Fitting a minibinder to NTF2-related export protein

A site that mixes greasy and charged side chains poses a double problem: a binder has to cover the hydrocarbon while leaving each nearby charge with water or a suitable partner. On NTF2-related export protein, the site considered here is a helical surface where isoleucine and leucine sit among polar residues, flanked by loops bearing arginine and proline. The structures and mutation effects that follow all come from a structure prediction model, and no binding was measured.

The target sequence: MAQAQSPSSIEGDILVQLAYSAAKTFVTNYYTDLQAARTKLKDYYTPTAQVSWNGTNLTGGIADVEKLHTEMPPATYEVQCFDAQPLTPNGRGQCSILLVTNGYVKFGNEKDAPSRGFSETITLEPDTSTPPKFLISTQSTRFVF

The starting binder, 63 residues long: SDDDIVYMEPSPETDKNGNPVTRYLVKLDEDGEKTVLASFVYNEDDELTAASKTKAYEEFFGQ

In silico complex, binder last:
């Protein structure tokens, strides 16, 4: 028998659904543009975003993020799964989101280019739009093999 | 359904501190039509005092 839910328990359930819905939209848009429209990628980041690329912290802010994406070889991403978790609510029915994505990436255009495993851990923050756009505030990318 | 946007929308009604009295979880479809999925009510100390889900919430999320 289902228990009667308190207001805070209902809020918790809803934040989980909100986080997953927002993360799904973000993952679709981000990895599409990462493959096909890298000039748009700077717009996915907060101005003070902190980014680590395969163990190296980017210290030049958004300019270094743009350089990273410009210098990265053509890439084909296959996102296998993602998990989304709401973080501390902001008191307005919104929350930051912890997003973990995993999958495979091929660098280069060769048919036999090897697949590498990747994992990204991303914190998303809502902006002030209605509906809010979720932007990267932290990102850590690791190639696993 | 993949085009539907789910987000929190504040009520226009505010308390004495300027905080929205109610915040709504809404679904916005491709035609711009909003459906309320849930509501959250706050007291003057901005503490959550009530929350509810609508029938639309159950239908949309598959309760």
């Amino acid at each position: 028998m289902a228990q009667a839910q308190s207001p805070s328990s209902i809020e918790g359930d809803i934040l989980v659904q909100l986080a997953y819905s927002a993360a799904k939209t973000f993952v679709t848009n981000y990895y599409t543009d990462l493959q096909a429209a890298r000039t748009k990628l700077k717009d996915y980041y907060t101005p003070t975003a902190q980014v680590s690329w395969n163990g190296t912290n980017l210290t030049g802010g958004i300019a270094d993020v743009e350089k990273l994406h410009t210098e990265m070889p053509p890439a084909t991403y296959e996102v296998q799964c993602f998990d989304a978790q709401p973080l501390t609510p902001n008191g307005r029915g919104q929350c930051s989101i912890l997003l973990v994505t995993n999958g495979y990436v091929k660098f280069g255009n060769e048919k036999d280019a090897p697949s590498r495993g990747f994992s990204e851990t991303i914190t998303l923050e809502p902006d002030t739009s209605t509906p809010p756009k979720f932007l990267i505030s932290t990102q850590s990318t690791r190639f696993v093999f | 359904s993949d085009d539907d946007i789910v987000y929190m929308e504040p009520s226009p009604e505010t308390d004495k501190n300027g905080n929205p009295v109610t915040r709504y979880l809404v679904k916005l479809d491709e035609d711009g039509e909003k459906t309320v999925l849930a509501s959250f009510v706050y007291n003057e100390d901005d503490e959550l005092t009530a929350a509810s889900k609508t029938k639309a919430y159950e239908e949309f999320f598959g309760q």

The binder lays strand residues, including Leu25, Ala38 and Phe40, against the target's Ile14, while its helix reaches Ile14 and Gln17. Its first strand meets the target's loops at Gly93 and at Thr130 to Pro132. Every mutation is made in the binder, and each design is compared with the reference, the best design so far, which is initially the starting sequence.

The first design, Ala50Gly, leaves predicted binding about the same. Ala50, in the fourth strand, only grazes the target's Pro7, and glycine does likewise. The methyl group seems to contribute little, and the reference stays.

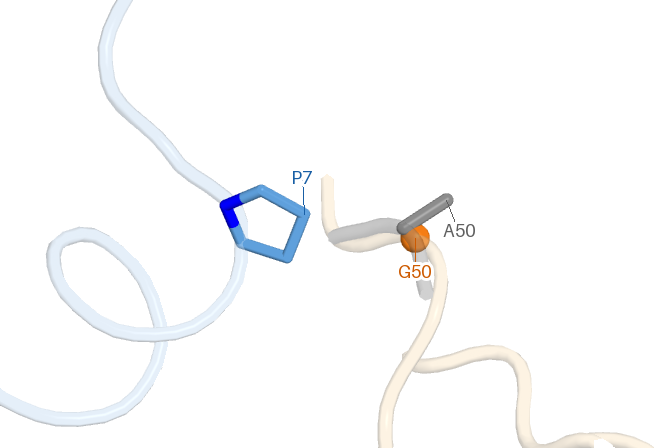
Ala50Gly beside the target's Pro7, with the old side chain in gray, the new one in orange and target residues in blue. The close-ups each come from a single predicted structure, whose polar contacts are dashed; some don't hold up in repeat predictions, and the text doesn't count them.

Tyr42Gln and Tyr57Asn together give a predicted loss. In the reference, Tyr42 in the third strand sits at the fringe of the target's Glu11 and Gly93, and Tyr57 in the helix rests on the target's Ile14. The variant cannot be placed reliably, so its contacts are unknown. Swapping rings for small amides may remove useful nonpolar surface, but neither mutation can be blamed individually.

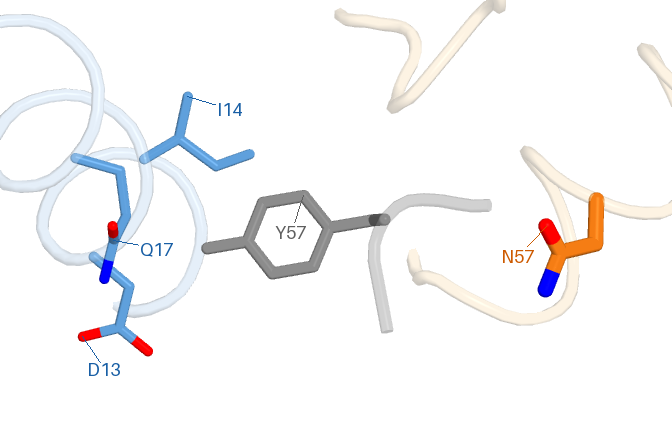
Tyr57Asn overlaid on the earlier design's pose, near the target's Asp13, Ile14 and Gln17.

With Tyr57Lys alone, predicted binding is weaker. Again the model finds no trustworthy arrangement of the two proteins. A flexible, charged lysine is plausibly a poor substitute for a ring beside the target's Ile14, and both designs that remove Tyr57 are set aside.

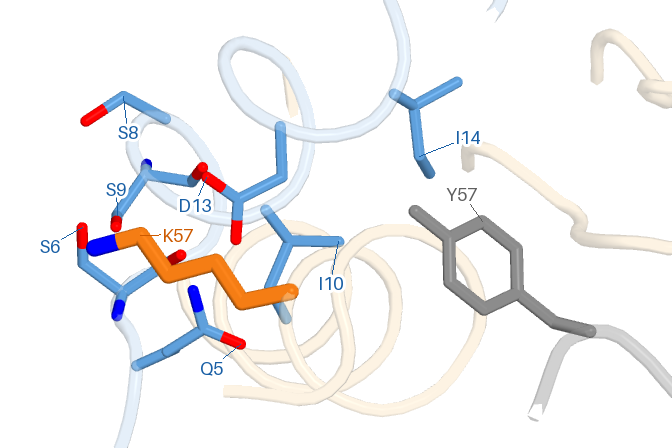
Tyr57Lys overlaid on the earlier design's pose, with target residues including Ile10, Asp13 and Ile14.

Arg23Ala brings a predicted gain. Arg23, in the second strand, lies against the target's Arg92, putting two positive charges close together. Alanine keeps a contact there without the charge, so relief of repulsion is the likely explanation. The binder's Tyr42 also settles against Arg92 and hydrogen bonds to the backbone of the target's Gly93, while the binder's Lys53 reaches the target's Ile14. This design becomes the reference.

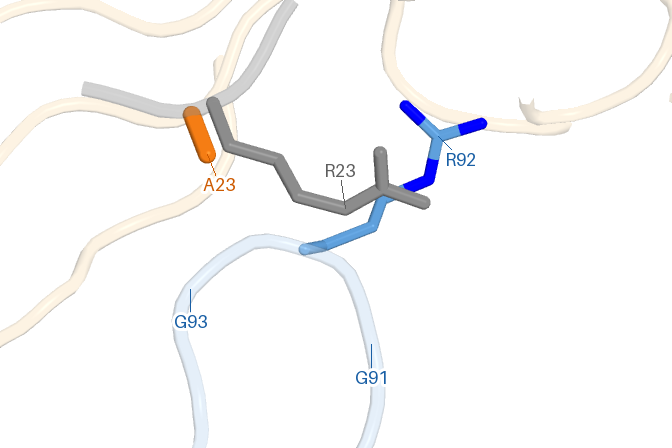
Arg23Ala next to the target's Gly91, Arg92 and Gly93.

Ser52Ala causes a large predicted loss. Ser52, in the fourth strand, only brushes the target's Ile10 and Ile14, and the alanine variant has no dependable docked structure. Such light contacts do not explain the result. The hydroxyl may support the binder's own shape, though that is a guess.

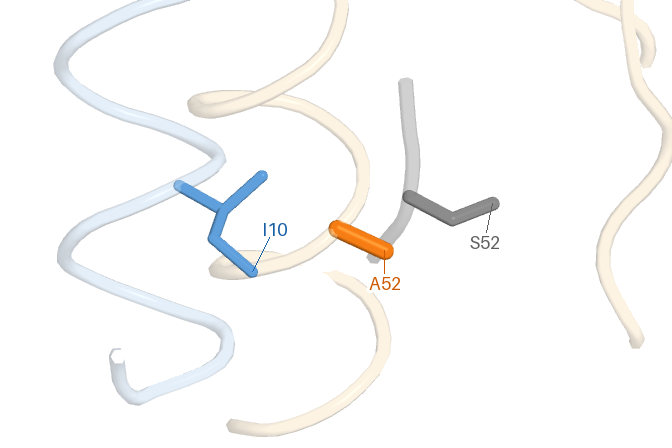
Ser52Ala overlaid on the earlier design's pose, near the target's Ile10.

Predicted binding is weaker for Asp2Glu with Val6Thr. Asp2, in the binder's opening loop, forms a salt bridge with the target's Lys24, which the longer glutamate hardly reaches. Threonine, like valine, only skims the target's Leu18 and Ser21, but puts a hydroxyl near the leucine. The binder's Lys53 trades the target's Ile14 for a hydrogen bond to Gln5, and Ala23 leaves the target's Arg92. Either mutation could be responsible.

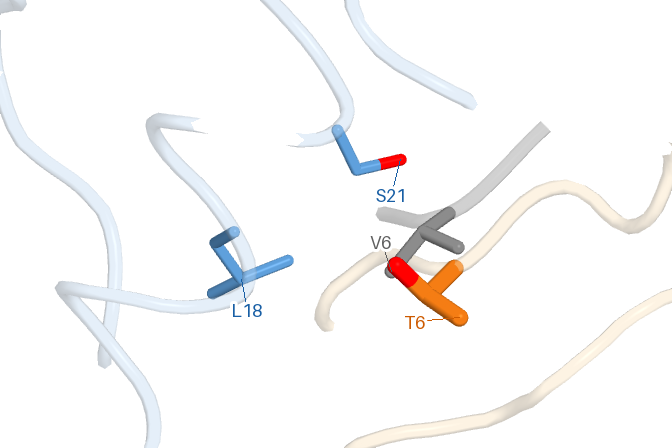
Val6Thr beside the target's Leu18 and Ser21.

Tyr7Arg produces a predicted loss. From the first strand, Tyr7 spreads across the target's Thr130, Pro131 and Pro132, whereas arginine holds only Pro131. The binder's Ile5 and Ala23 also lose their contacts. Aromatic faces stack well against proline rings, which probably explains why this loop suits tyrosine better.

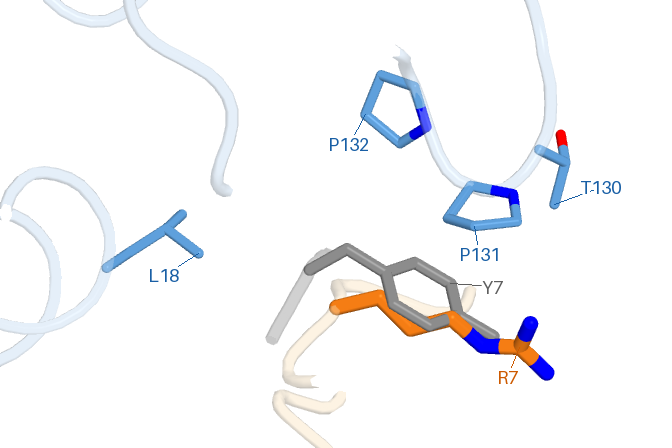
Tyr7Arg with the target's Leu18, Thr130, Pro131 and Pro132.

Phe61Glu makes predicted binding weaker. Phe61, near the end of the binder's helix, leans on the target's Gln17, and glutamate makes only glancing contact. Elsewhere, the binder's Ala23 and Lys53 shift as they do with Asp2Glu and Val6Thr. A broad ring may simply cover glutamine better than a small charged group can.

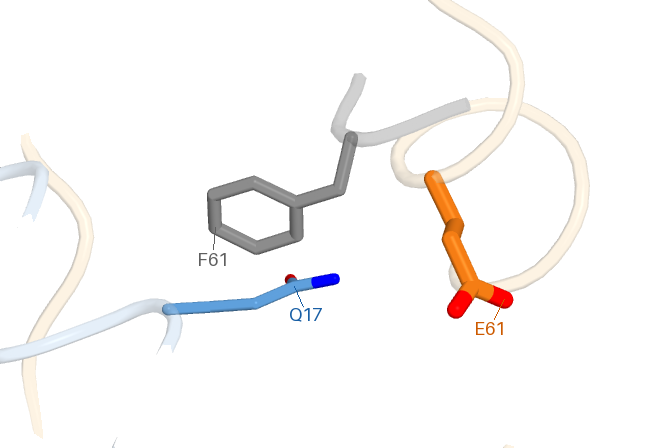
Phe61Glu beside the target's Gln17.

For Leu48Tyr, the outcome is a predicted loss. Leu48, in a binder loop, nestles against the target's Pro7 and Glu11. Tyrosine meets Ser9 instead, and the whole binder shifts. New hydrogen bonds form to the target's Lys24 and Ser21, but contacts with its Pro131 and Arg92 are lost. The ring appears too bulky for the space that leucine occupies.

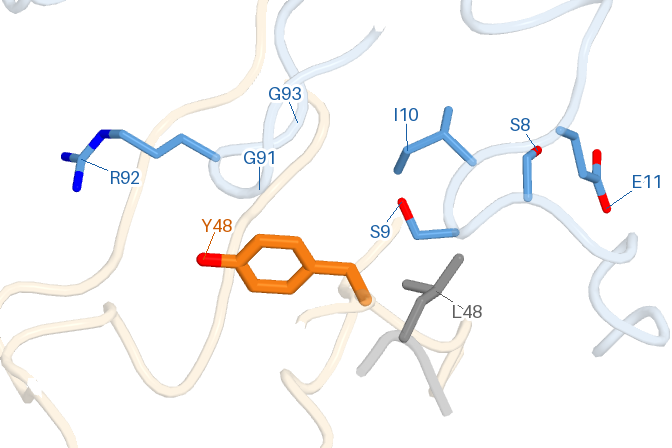
Leu48Tyr with target residues Ser8 to Glu11 and Gly91 to Gly93.

Ile5Tyr yields no clear change in predicted binding. Ile5, in the first strand, touches the target's Pro131. Tyrosine keeps that contact, reaches Thr25 and hydrogen bonds to the backbone of Pro132. The position evidently has room, but the added contacts bring no evident benefit, so isoleucine stays.

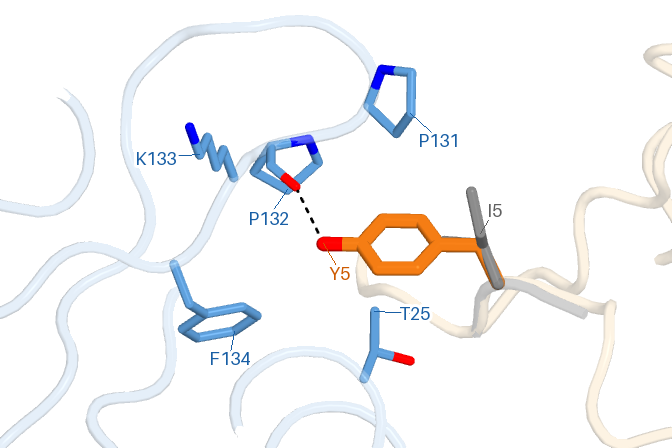
Ile5Tyr among the target's Thr25 and Pro131 to Phe134.

Combining Asp2Ser and Ala51Val leaves predicted binding essentially level. Serine gives up the salt bridge to the target's Lys24, while valine, in the fourth strand, keeps alanine's contacts with the target's Pro7 and Ile10. The binder's Val6 gains the target's Leu18, but Leu25 and Ala38 slip off the target's Ile14, and Tyr42 loses its hydrogen bond. The salt bridge may be dispensable, unless valine is compensating. Neither mutation is kept.

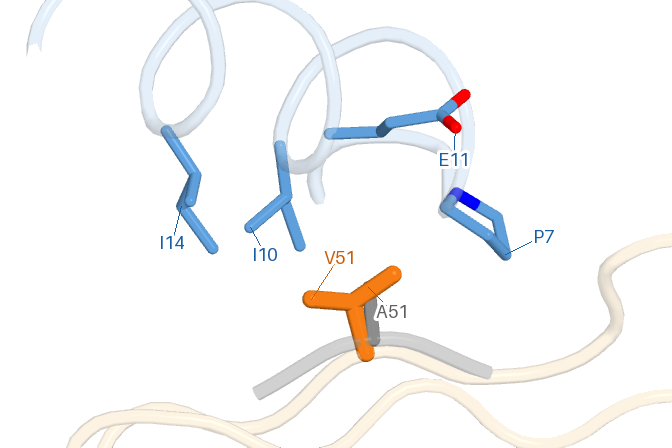
Ala51Val with the target's Pro7, Ile10, Glu11 and Ile14.

With Phe61Leu, predicted binding is weaker. Leucine makes only faint contact with the target's Gln17. The binder's Ala38 and Lys53 come away from the target's Ile14, among other rearrangements. Since both glutamate and leucine fall short here, the size and flatness of the ring seem to matter more than greasiness alone.

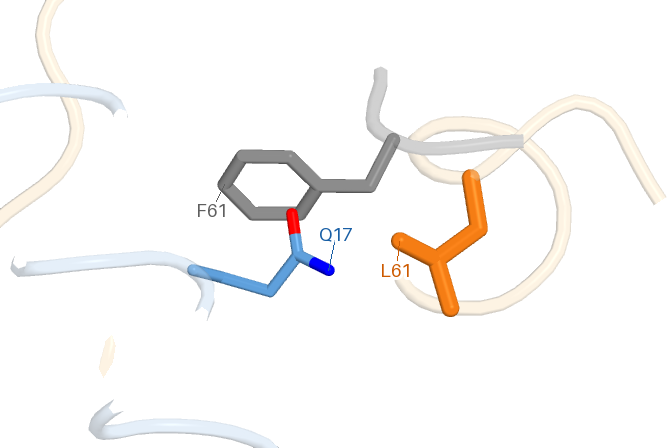
Phe61Leu beside the target's Gln17.

Ala51Val by itself leaves predicted binding about unchanged. Valine again sits against the target's Pro7 and Ile10, while the binder's Ala38, Tyr42 and Lys53 each give up an interaction. Because valine offers no gain alone, it is unlikely to have masked a serious cost of Asp2Ser. The reference still carries only Arg23Ala.

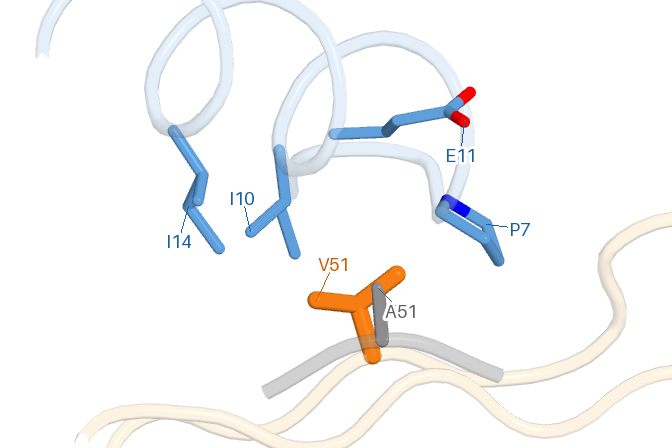
Ala51Val as a single mutation, near the target's Pro7, Ile10, Glu11 and Ile14.

Tyr42Phe together with Asp46Gly makes predicted binding stronger. Phenylalanine stays against the target's Arg92 but cannot make tyrosine's hydrogen bond to Gly93. Glycine, in a binder loop, drops the salt bridge that Asp46 makes with Arg92. Meanwhile, the binder's Tyr57 gains contact with the target's Gln17 and a hydrogen bond to the backbone of Asp13. Ala23 leaves Arg92, suggesting that its contact there is not essential. Giving up polar links may let the binder seat better overall, but the credit cannot be divided. Both mutations enter the reference.

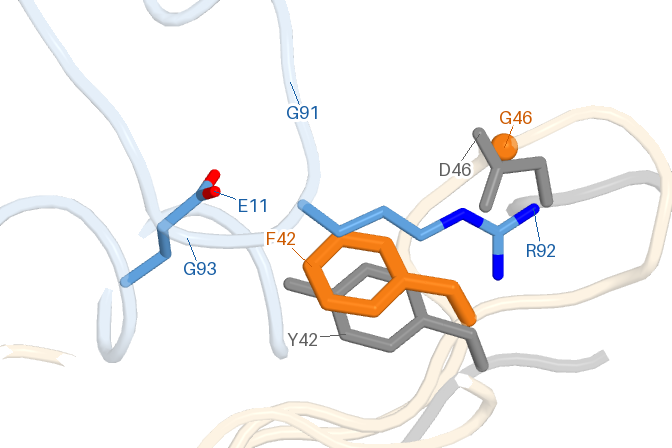
Tyr42Phe and Asp46Gly near the target's Glu11, Gly91, Arg92 and Gly93.

On this new reference, Phe61Leu gives a large predicted loss. Leucine does maintain contact with the target's Gln17 this time. However, the binder's Tyr57 loses its hydrogen bond to the target's Asp13, and its Ile5 and Lys53 part from the target's Pro131 and Ile14, respectively. Merely touching Gln17 seems insufficient, and the ring may help position the binder more broadly.

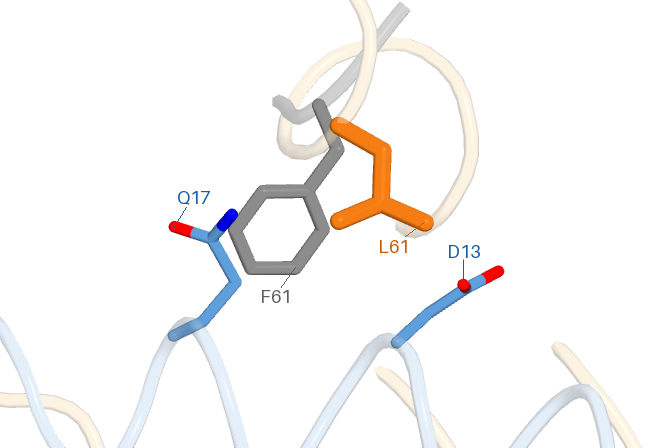
Phe61Leu near the target's Asp13 and Gln17, with the old binder overlaid on the new pose.

Predicted binding is much weaker with Lys53His. Lys53, in the fourth strand, runs along the target's Ile10, Asp13 and Ile14 and forms a salt bridge with Asp13. Histidine retains only the Ile14 contact. Shorter and mostly uncharged at neutral pH, it probably cannot replace either lysine's long hydrocarbon stem or its positive tip.

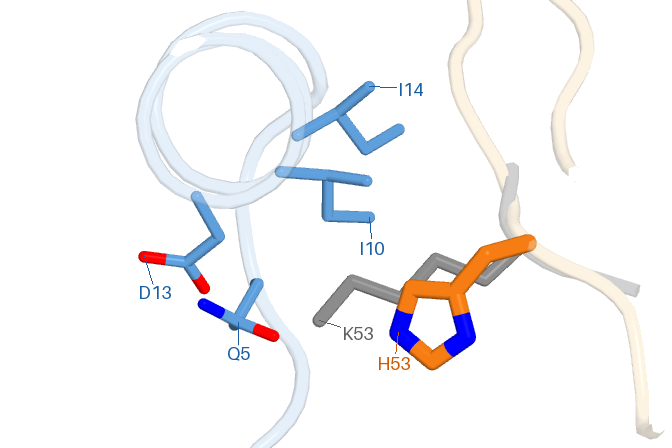
Lys53His with the target's Gln5, Ile10, Asp13 and Ile14.

Phe40Ile delivers a large predicted gain. Phe40, in the third strand, contacts the target's Glu11, Ile14, Leu15 and Gly93, while isoleucine keeps just Glu11 and Ile14. The binder's Leu48 now reaches the target's Ser8 and its Lys53 hydrogen bonds to the target's Gln5, although Lys53 and Tyr57 both leave Ile14. That hydrogen bond also appears in poorer designs, so it is an unlikely explanation alone. Isoleucine is compact and well suited to strands, and may let the surfaces fit more comfortably. It joins the reference.

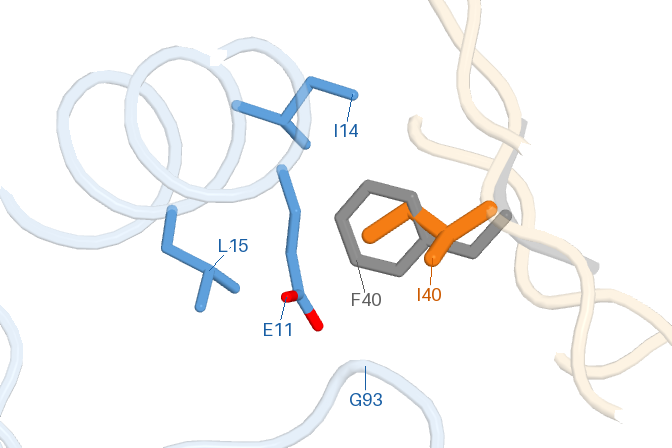
Phe40Ile among the target's Glu11, Ile14, Leu15 and Gly93.

Asp2His with Ala38Leu leads to a large predicted loss. Histidine replaces the salt bridge to the target's Lys24 with a backbone hydrogen bond. Leucine, in the third strand, touches the target's Ile10 as well as the Ile14 that alanine meets. The binder shifts, making new backbone hydrogen bonds at the target's Ser21 and Arg92, while its Tyr7 loses the target's Pro132 and its Met8 loses Leu18 and Gly93. Leucine may wedge the surfaces out of alignment, though its effect cannot be separated from histidine's.

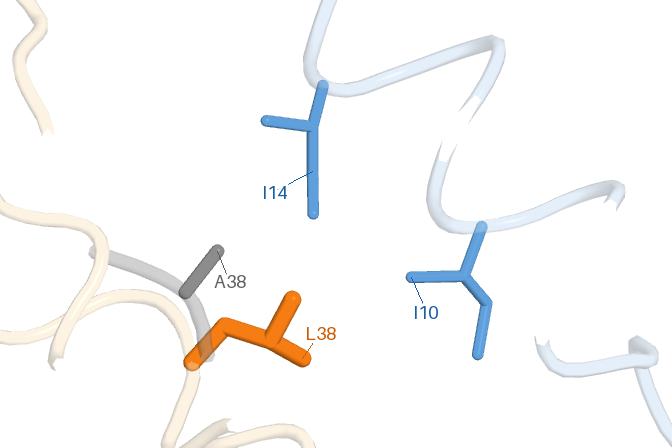
Ala38Leu against the target's Ile10 and Ile14.

The best design overall carries Arg23Ala, Phe40Ile, Tyr42Phe and Asp46Gly. Its predicted binding is much stronger than that of the starting binder, and its interface is modelled with confidence.

Its sequence: SDDDIVYMEPSPETDKNGNPVTAYLVKLDEDGEKTVLASIVFNEDGELTAASKTKAYEEFFGQ

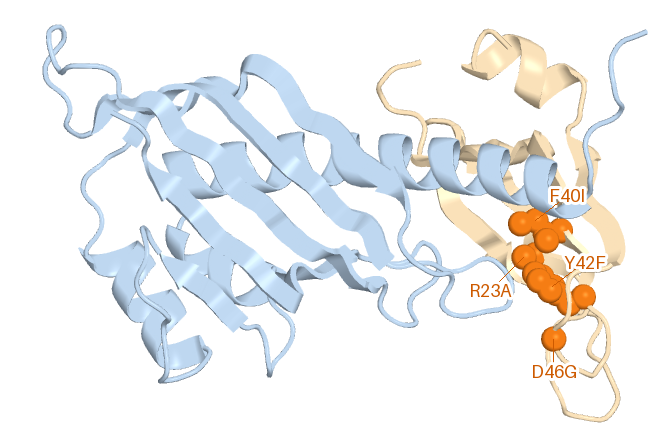
The final complex, with the target in pale blue, the binder in pale orange and side chains that differ from the start as orange spheres.

The predictions favor a binder that covers the target's helical patch with modestly sized nonpolar side chains: Leu25, Ala38 and Ile40 around the target's Ile14, and Leu48 and Ala51 by its Pro7. They favor aromatic rings on the flanks, with Tyr7 over the target's proline loop and Tyr57 and Phe61 at its Gln17. The binder also does best keeping Ser52, for unclear reasons, and a long, positive Lys53 paired with the target's Asp13. Around the target's Arg92, the favored arrangement has no positive charge at binder position 23 and combines Phe42 with Gly46, while the binder's Asp15 supplies a salt bridge.

Binder positions 5, 50 and 51 tolerate the substitutions tried, as does position 2 with serine. The changes to avoid, by these predictions, are replacing the rings at 7, 57 and 61, and adding bulk at 48 or possibly 38. Extra contacts are no guarantee of progress, since the largest single predicted gain comes from a smaller side chain at position 40 that touches less of the target.